User: A phenylalanine sits on a helix of my target, among methionines and charged side chains. The protein is 6,7-dimethyl-8-ribityllumazine synthase from Methanococcus maripaludis, and I have a 79-residue helical minibinder for that site.

Target: MVNLGFVIAEFNRDLTFMMEKMAEEHAEFLGANVSHKIMVPGSFDMPLAIKTLLQKDDIDAIVTIGCVIEGDTEHDEIVVQNAARKIADLSLDFGKPVALGIAGPGMTRMQAEDRIDYGKNAVEAAVKMVKRLKEIQ

Starting binder: SRLEDLKLLYKYLLLLASYEEAAEEGDESAKEKAKEVEKKIERLAKRPFMKKFIEKNREELEEAYREMREGIKRERARQ

Predicted structure:
């Protein structure tokens, strides 16, 4: 059974709430367990939460869930790019997949509303990576 | 599917928020459209998974709806 940790942004919560619930439903469909969830204020705060979860022996992968809409002054493209780079480094350092379920940056609110399946897609990717990495070990 | 029902609920809530904001601004026809969307939500809520989902998450759904309303209001103020 694949054990997932979720790291979820509170910023734009009306969107990240639905992204989270779709991700949880898809994890259940795939037979994966969501063993830990951490709420963080925004994308900038994700790397520390991810690092904390990756240290746990019962976590196989991390799924991030966030939303950055055009005009969000504190969560623009620079913030998301920096978070994504740090997240990739953490994934490599711990040898565990960290899937990005972040809508944006550079999306209008309407575009983000059409992308609430990004969390589900990140769950799909995380589970696939855990299984495929086990196949080559 | 459960995922499609969740997406549909979200779309209906967005529509309802838009119509209720328009009604508050004086659009009388939006009041009737809001009632039509409410009936669609009620029908969706009768499905077993959706009934349990809505009951379990009622407070967060109400908060998300309030945030949708505030977001629409802010967007209209920018125009």
């Amino acid at each position: 059974m694949v054990n997932l940790g979720f790291v979820i942004a509170e910023f734009n919560r009306d969107l990240t709430f639905m992204m989270e619930k779709m991700a949880e439903e898809h994890a259940e469909f795939l037979g994966a367990n969501v063993s830990h969830k951490i709420m963080v204020p925004g994308s900038f705060d994700m790397p520390l939460a991810i690092k904390t979860l990756l240290q746990k022996d019962d976590i196989d992968a991390i799924v991030t869930i966030g939303c950055v809409i055009e005009g969000d002054t504190e969560h623009d493209e620079i913030v998301v790019q920096n978070a994504a780079r740090k997240i990739a480094d953490l994934s490599l350092d711990f040898g565990k997949p960290v899937a990005l379920g972040i809508a944006g940056p550079g999306m209008t609110r309407m575009q983000a509303e059409d992308r609430i399946d990004y969390g589900k897609n990140a769950v799909e990717a995380a589970v696939k990576m855990v299984k495929r990495l086990k196949e080559i070990q | 599917s459960r995922l499609e029902d969740l997406k549909l609920l979200y779309k209906y809530l967005l529509l309802l928020a838009s119509y209720e904001e328009a009604a508050e601004e004086g659009d009388e026809s939006a009041k009737e459209k809001a009632k039509e969307v409410e009936k669609k939500i009620e029908r969706l809520a009768k499905r077993p998974f959706m009934k349990k989902f809505i009951e379990k998450n009622r407070e967060e759904l109400e908060e998300a709806y309030r945030e949708m309303r505030e977001g629409i209001k802010r967007e209209r103020a920018r125009q």

How do they meet?

Expert: Every structure here is predicted, and every outcome rests on a computed interface score rather than a measurement. The binder's first helix lies across target Met18, Met22 and Glu25 and reaches Glu113. Its third helix covers that phenylalanine, target Phe17, along with nearby Arg13, Asp14 and Lys21. The starting binder is the current lead until a variant outscores it.

User: What happens with leucine in place of Ala64, on the binder's third helix?

Expert: The score is about level, so the edit is not kept. Alanine touches target Asp14, and leucine reaches Phe17 too. However, binder Glu67 loses its packing and backbone hydrogen bond with Asp14, which may cancel the gain.

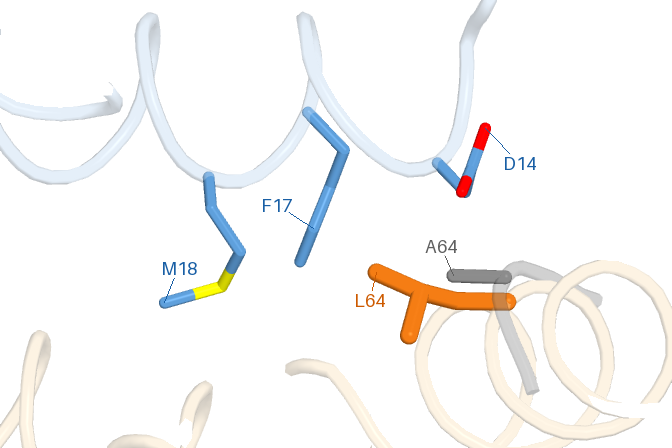
Leucine in place of Ala64 near target Asp14, Phe17 and Met18, with the old side chain gray, the new one orange and target residues blue. The close-ups each come from a single predicted structure, whose polar contacts are dashed; the description keeps to bonds found in a majority of the models.

User: And tyrosine in place of both Arg2, on the first helix, and Leu61, on the third?

Expert: That variant is far inferior by the score. Tyr2 rests on target Glu25 without arginine's salt bridge, and Tyr61 only grazes target Phe17, which leucine packs against. Either loss could matter, but this pair cannot separate them.

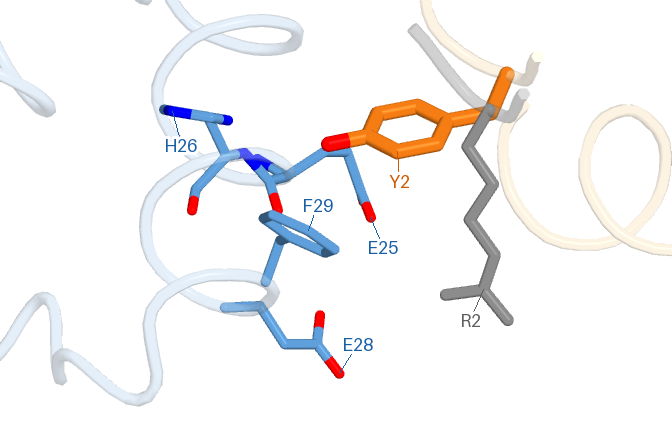
Tyrosine in place of Arg2, near target Glu25, His26, Glu28 and Phe29.

User: What about histidine in place of Glu67, on the third helix?

Expert: It makes no real difference. Histidine stays against target Asp14 and removes a pairing of negative charges, but it gives up glutamate's hydrogen bond to that residue's backbone. The two effects plausibly offset each other.

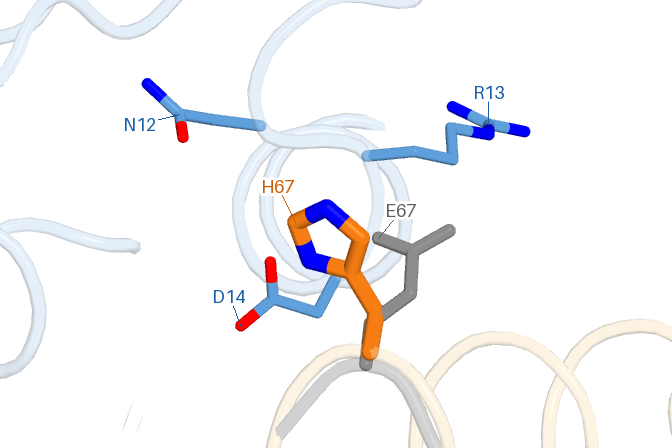
Histidine in place of Glu67, beside target Asn12, Arg13 and Asp14.

User: How does arginine in place of Ser18, on the first helix, fare?

Expert: It is expected to help greatly, and this variant becomes the current lead. Serine has no stable contact, whereas the long, positive arginine forms a salt bridge with target Glu113, despite the like charge of target Arg109 nearby. Binder Arg78 also gains a salt bridge to Asp72 in a target loop, so the benefit may extend beyond the edited position.

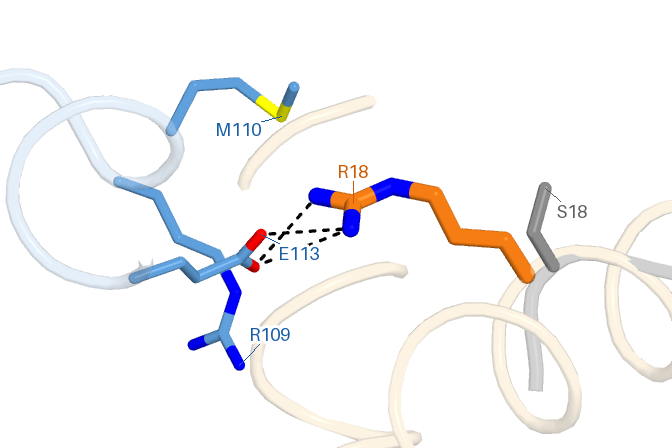
Arginine in place of Ser18, near target Arg109, Met110 and Glu113.

User: From there, what about histidine in place of Arg18 with lysine in place of Glu67?

Expert: The variant ties with the current lead, which stays. His18 hydrogen bonds to target Glu113, and Lys67 lies against target Asp14, so both like-charge pairings disappear. That may compensate for losing the salt bridges of binder Arg18 and Arg78.

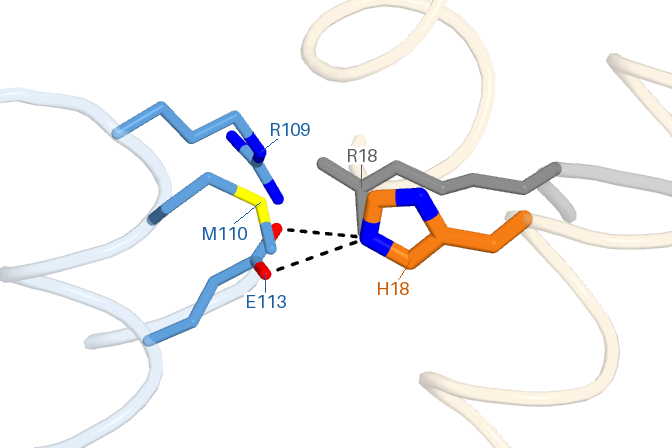
Histidine in place of Arg18, near target Arg109, Met110 and Glu113.

User: And serine in place of Arg18, with lysine in place of Arg78 at the end of the third helix?

Expert: Together they are expected to hurt badly. Neither new residue holds a contact, so the salt bridges to target Glu113 and Asp72 vanish, as does a hydrogen bond to the backbone of target Glu70. Undoing the earlier arginine edit probably explains much of this, though lysine's share is unknown.

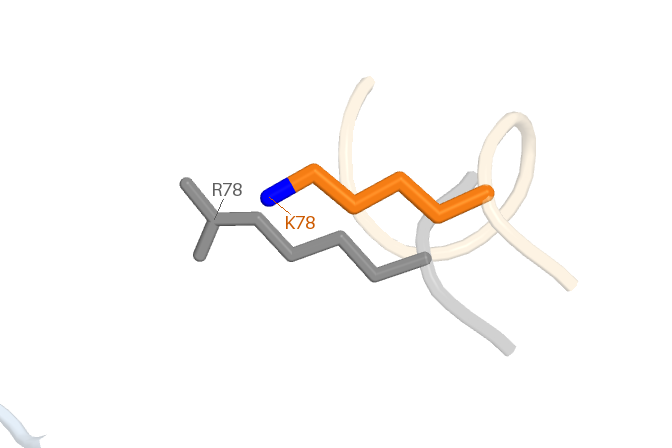
Lysine in place of Arg78, with the old binder laid onto the new pose and no target residue near enough to draw.

User: What does tyrosine in place of Arg2 do alone?

Expert: By the score, it is inferior. In the current lead, arginine forms salt bridges with target Glu25 and Glu28. Tyrosine instead lies against target Glu25 and Phe29 and hydrogen bonds to His26. The bulky ring appears to suit this acidic spot less well, despite its new contacts.

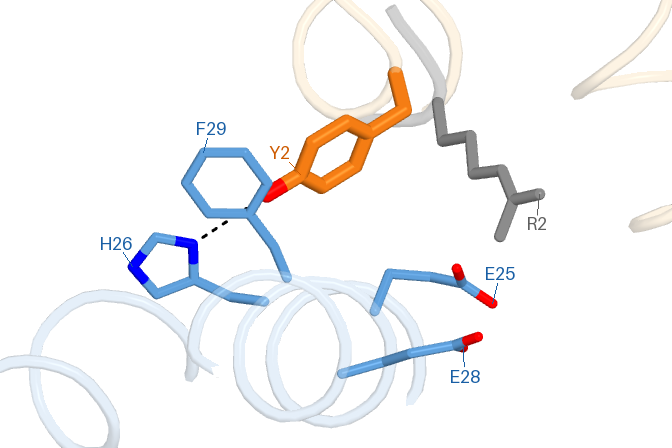
Tyrosine in place of Arg2, among target Glu25, His26, Glu28 and Phe29.

User: What about aspartate in place of Phe49, on the third helix?

Expert: This edit is expected to hurt. The phenylalanine ring rests on target Glu25, while aspartate finds no lasting partner. A short, negative side chain is probably a poor substitute for broad packing beside a glutamate.

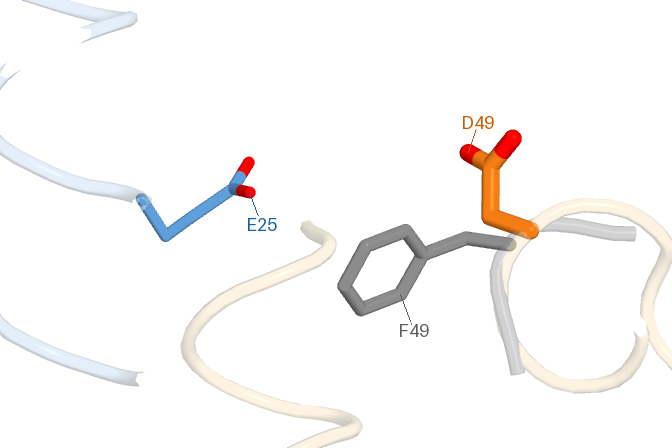
Aspartate in place of Phe49, with target Glu25.

User: And threonine in place of Glu60, further along that helix?

Expert: The variant is inferior by the score. Both residues touch target Phe17, but only glutamate forms a salt bridge with target Arg13. Losing that charge pair is the likely cost.

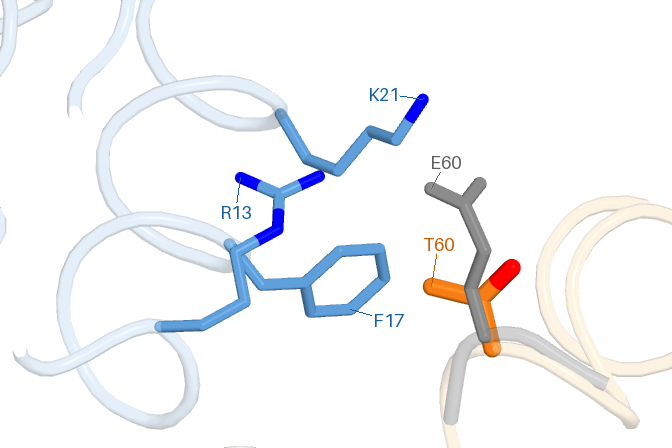
Threonine in place of Glu60, near target Arg13, Phe17 and Lys21.

User: How does asparagine in place of Arg18 compare?

Expert: It is expected to hurt. Asparagine makes no steady contact, apparently lacking the reach to target Glu113 that arginine and histidine have. Binder Glu75 also leaves target Arg109, and binder Arg78 loses its bridge to target Asp72.

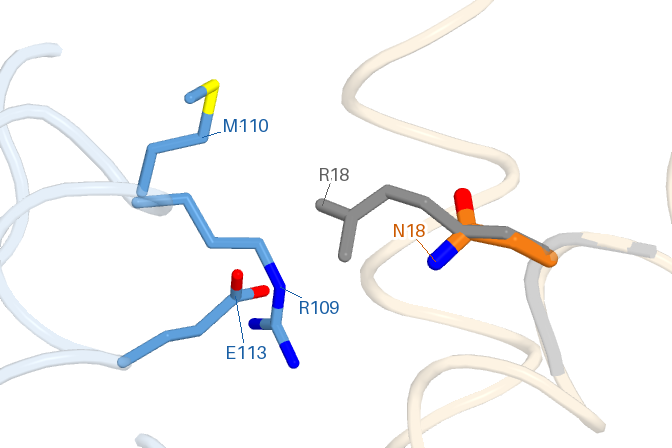
Asparagine in place of Arg18, with target Arg109, Met110 and Glu113.

User: And asparagine in place of Arg2?

Expert: The score hardly moves, so arginine stays. Asparagine trades the salt bridges with target Glu25 and Glu28 for a hydrogen bond and packing with Glu25, while binder Leu3 gains contact with target Glu25 and His26. A compact polar residue seems sufficient here.

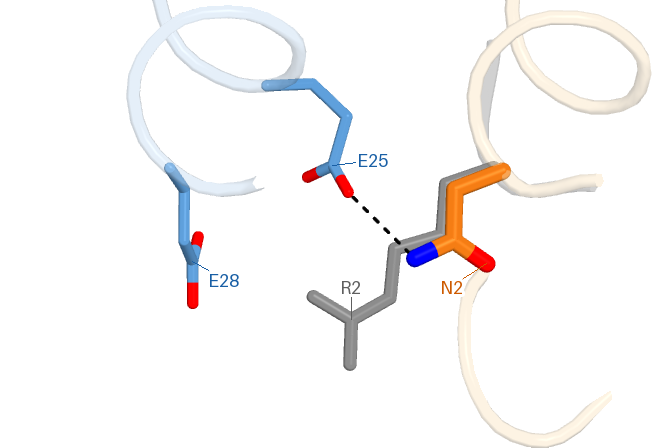
Asparagine in place of Arg2, beside target Glu25 and Glu28.

User: What does methionine in place of Glu60 do?

Expert: It comes out inferior by the score. Like threonine, methionine keeps contact with target Phe17 and forfeits the bridge to target Arg13. Since both a short and a long neutral residue fall behind, glutamate's charge is probably what counts.

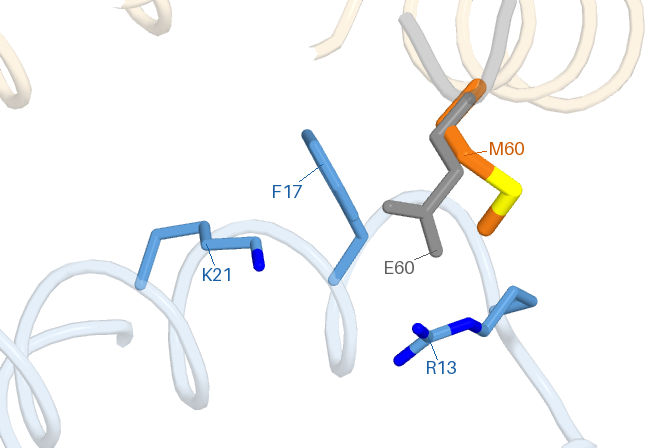
Methionine in place of Glu60, near target Arg13, Phe17 and Lys21.

User: What about methionine in place of Leu6, on the first helix, with isoleucine in place of Met68, on the third?

Expert: The result is essentially unchanged, and neither edit is kept. Position 6 shifts from target Met18 to Lys21 while retaining Met22 and Glu25, and position 68 stays on target Asp14. Binder Arg18 loses both its bridge to target Glu113 and its closeness to target Arg109. The contacts do not clearly explain why this costs nothing.

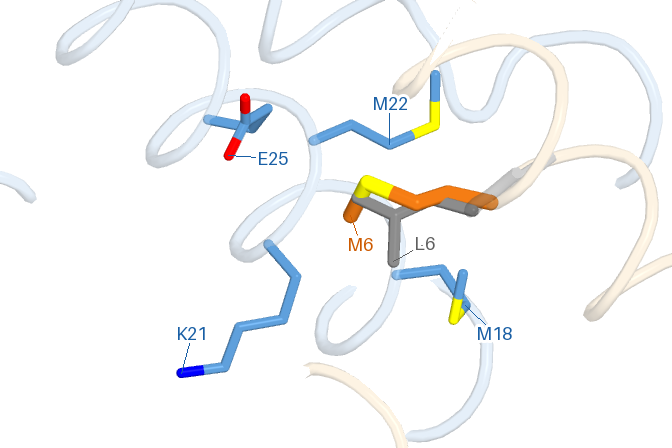
Methionine in place of Leu6, among target Met18, Lys21, Met22 and Glu25.

User: And methionine in place of Ala64?

Expert: This variant is superior by the score and becomes the current lead, retaining Arg18. Alanine in the preceding lead touches only target Phe17, whereas methionine spans Asp14 and Phe17 with no contact lost elsewhere. Its flexible chain may fit more easily than branched leucine, although that edit belongs to a different background.

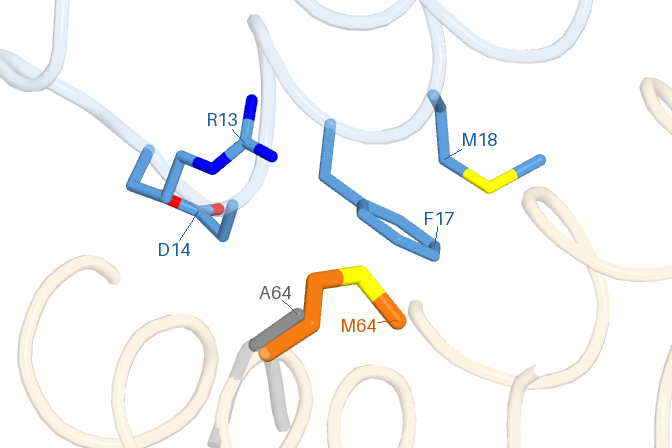
Methionine in place of Ala64, near target Arg13, Asp14, Phe17 and Met18.

User: What about phenylalanine in place of both Asn57 and Ile72, on the third helix?

Expert: The pair is expected to hurt. The old residues only brush the target, while Phe57 packs against target Phe17 and Lys21, and Phe72 against target Arg109. Binder Glu60, however, loses its bridge to target Arg13. That may outweigh the added packing, but neither ring can be blamed individually.

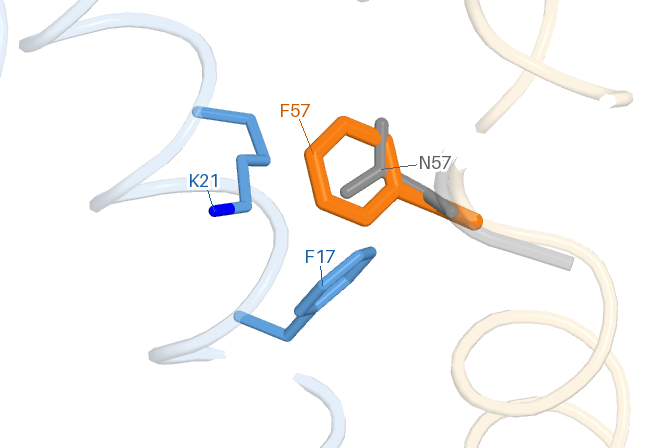
Phenylalanine in place of Asn57, beside target Phe17 and Lys21.

User: And asparagine in place of Leu3, on the first helix, with proline in place of the binder's Glu28, on the second?

Expert: They leave the score about where it is. Leucine touches target Met22, His26 and Lys120. Asparagine instead contacts target Met22 and Glu25 and hydrogen bonds to the Met22 backbone, perhaps an even trade. Binder position 28 has no stable target contact in either form.

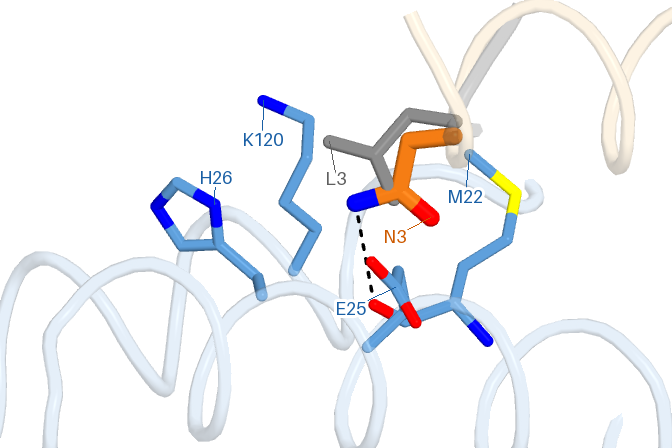
Asparagine in place of Leu3, near target Met22, Glu25, His26 and Lys120.

User: With Met64 present, what does asparagine in place of Arg2 do?

Expert: Again it is neutral, and the current lead stands. A hydrogen bond and packing with target Glu25 replace the salt bridges, supporting the inference that this position can do without a positive charge.

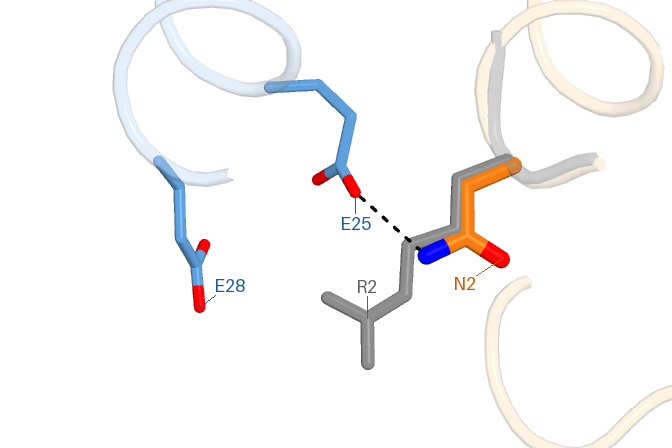
Asparagine in place of Arg2, with target Glu25 and Glu28.

User: What about phenylalanine in place of Tyr10, on the first helix, with tryptophan in place of Asn57?

Expert: By the score this variant is superior, and it becomes the current lead. Tyr10 hydrogen bonds to the backbone of target Asp14 and touches Met18 and Ile116. Phe10 gives up that bond but adds target Phe17, Lys21 and Met22, while Trp57 settles against Lys21. Broader nonpolar packing may explain the gain, even though binder Glu60 loses its bridge to target Arg13. Neither edit can take the credit alone.

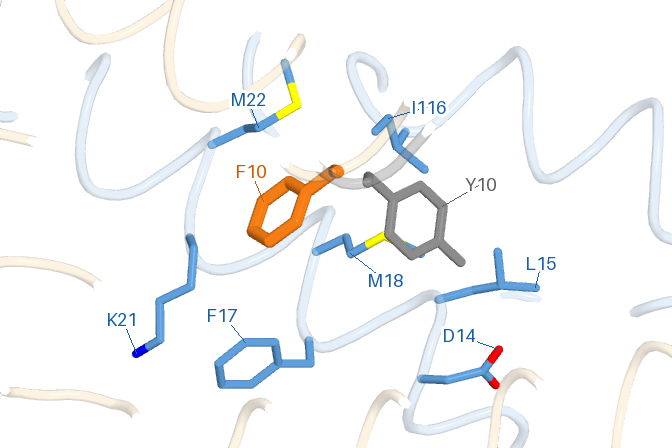
Phenylalanine in place of Tyr10, among target Asp14, Phe17, Met18, Lys21, Met22 and Ile116.

User: Which design is best overall?

Expert: That one, carrying Phe10, Arg18, Trp57 and Met64. It is far superior to the start by the score, and its interface is predicted with confidence, though whether it really binds is unknown.

Final binder: SRLEDLKLLFKYLLLLARYEEAAEEGDESAKEKAKEVEKKIERLAKRPFMKKFIEKWREELEEMYREMREGIKRERARQ

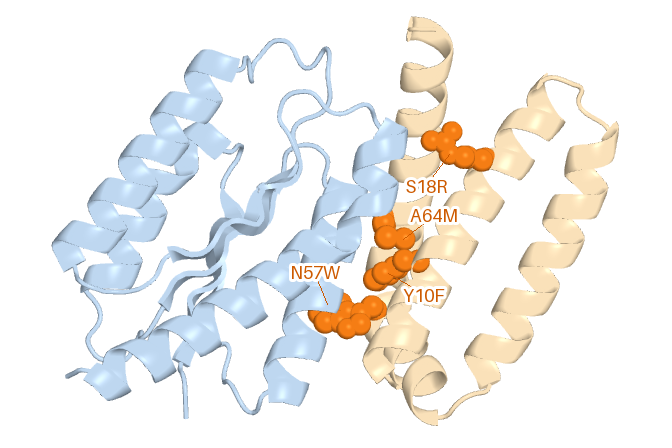
The final complex, with the target pale blue, the binder pale orange and side chains that differ from the start as orange spheres.

User: What does this target want from a binder?

Expert: The predictions favor a nonpolar face over target Phe17, Met18, Met22 and the side chain of Lys21. Binder Leu6, Phe10, Leu14, Phe53, Trp57, Leu61 and Met64 supply it, with Met64 supported by a single edit and Phe10 and Trp57 only as a pair.

Around that core, they favor polar partners for the target's charges. Binder position 18 does best with a side chain that can reach target Glu113, such as arginine or possibly histidine. Position 60 prefers glutamate near target Arg13, although the final design lacks that salt bridge. Beside target Glu25, position 2 accepts arginine or asparagine, and position 49 prefers its aromatic ring.

They disfavor serine or asparagine at 18, threonine or methionine at 60, aspartate at 49 and tyrosine at 2. Extra rings are no guarantee either, since phenylalanines at 57 and 72 together add contact yet are expected to hurt.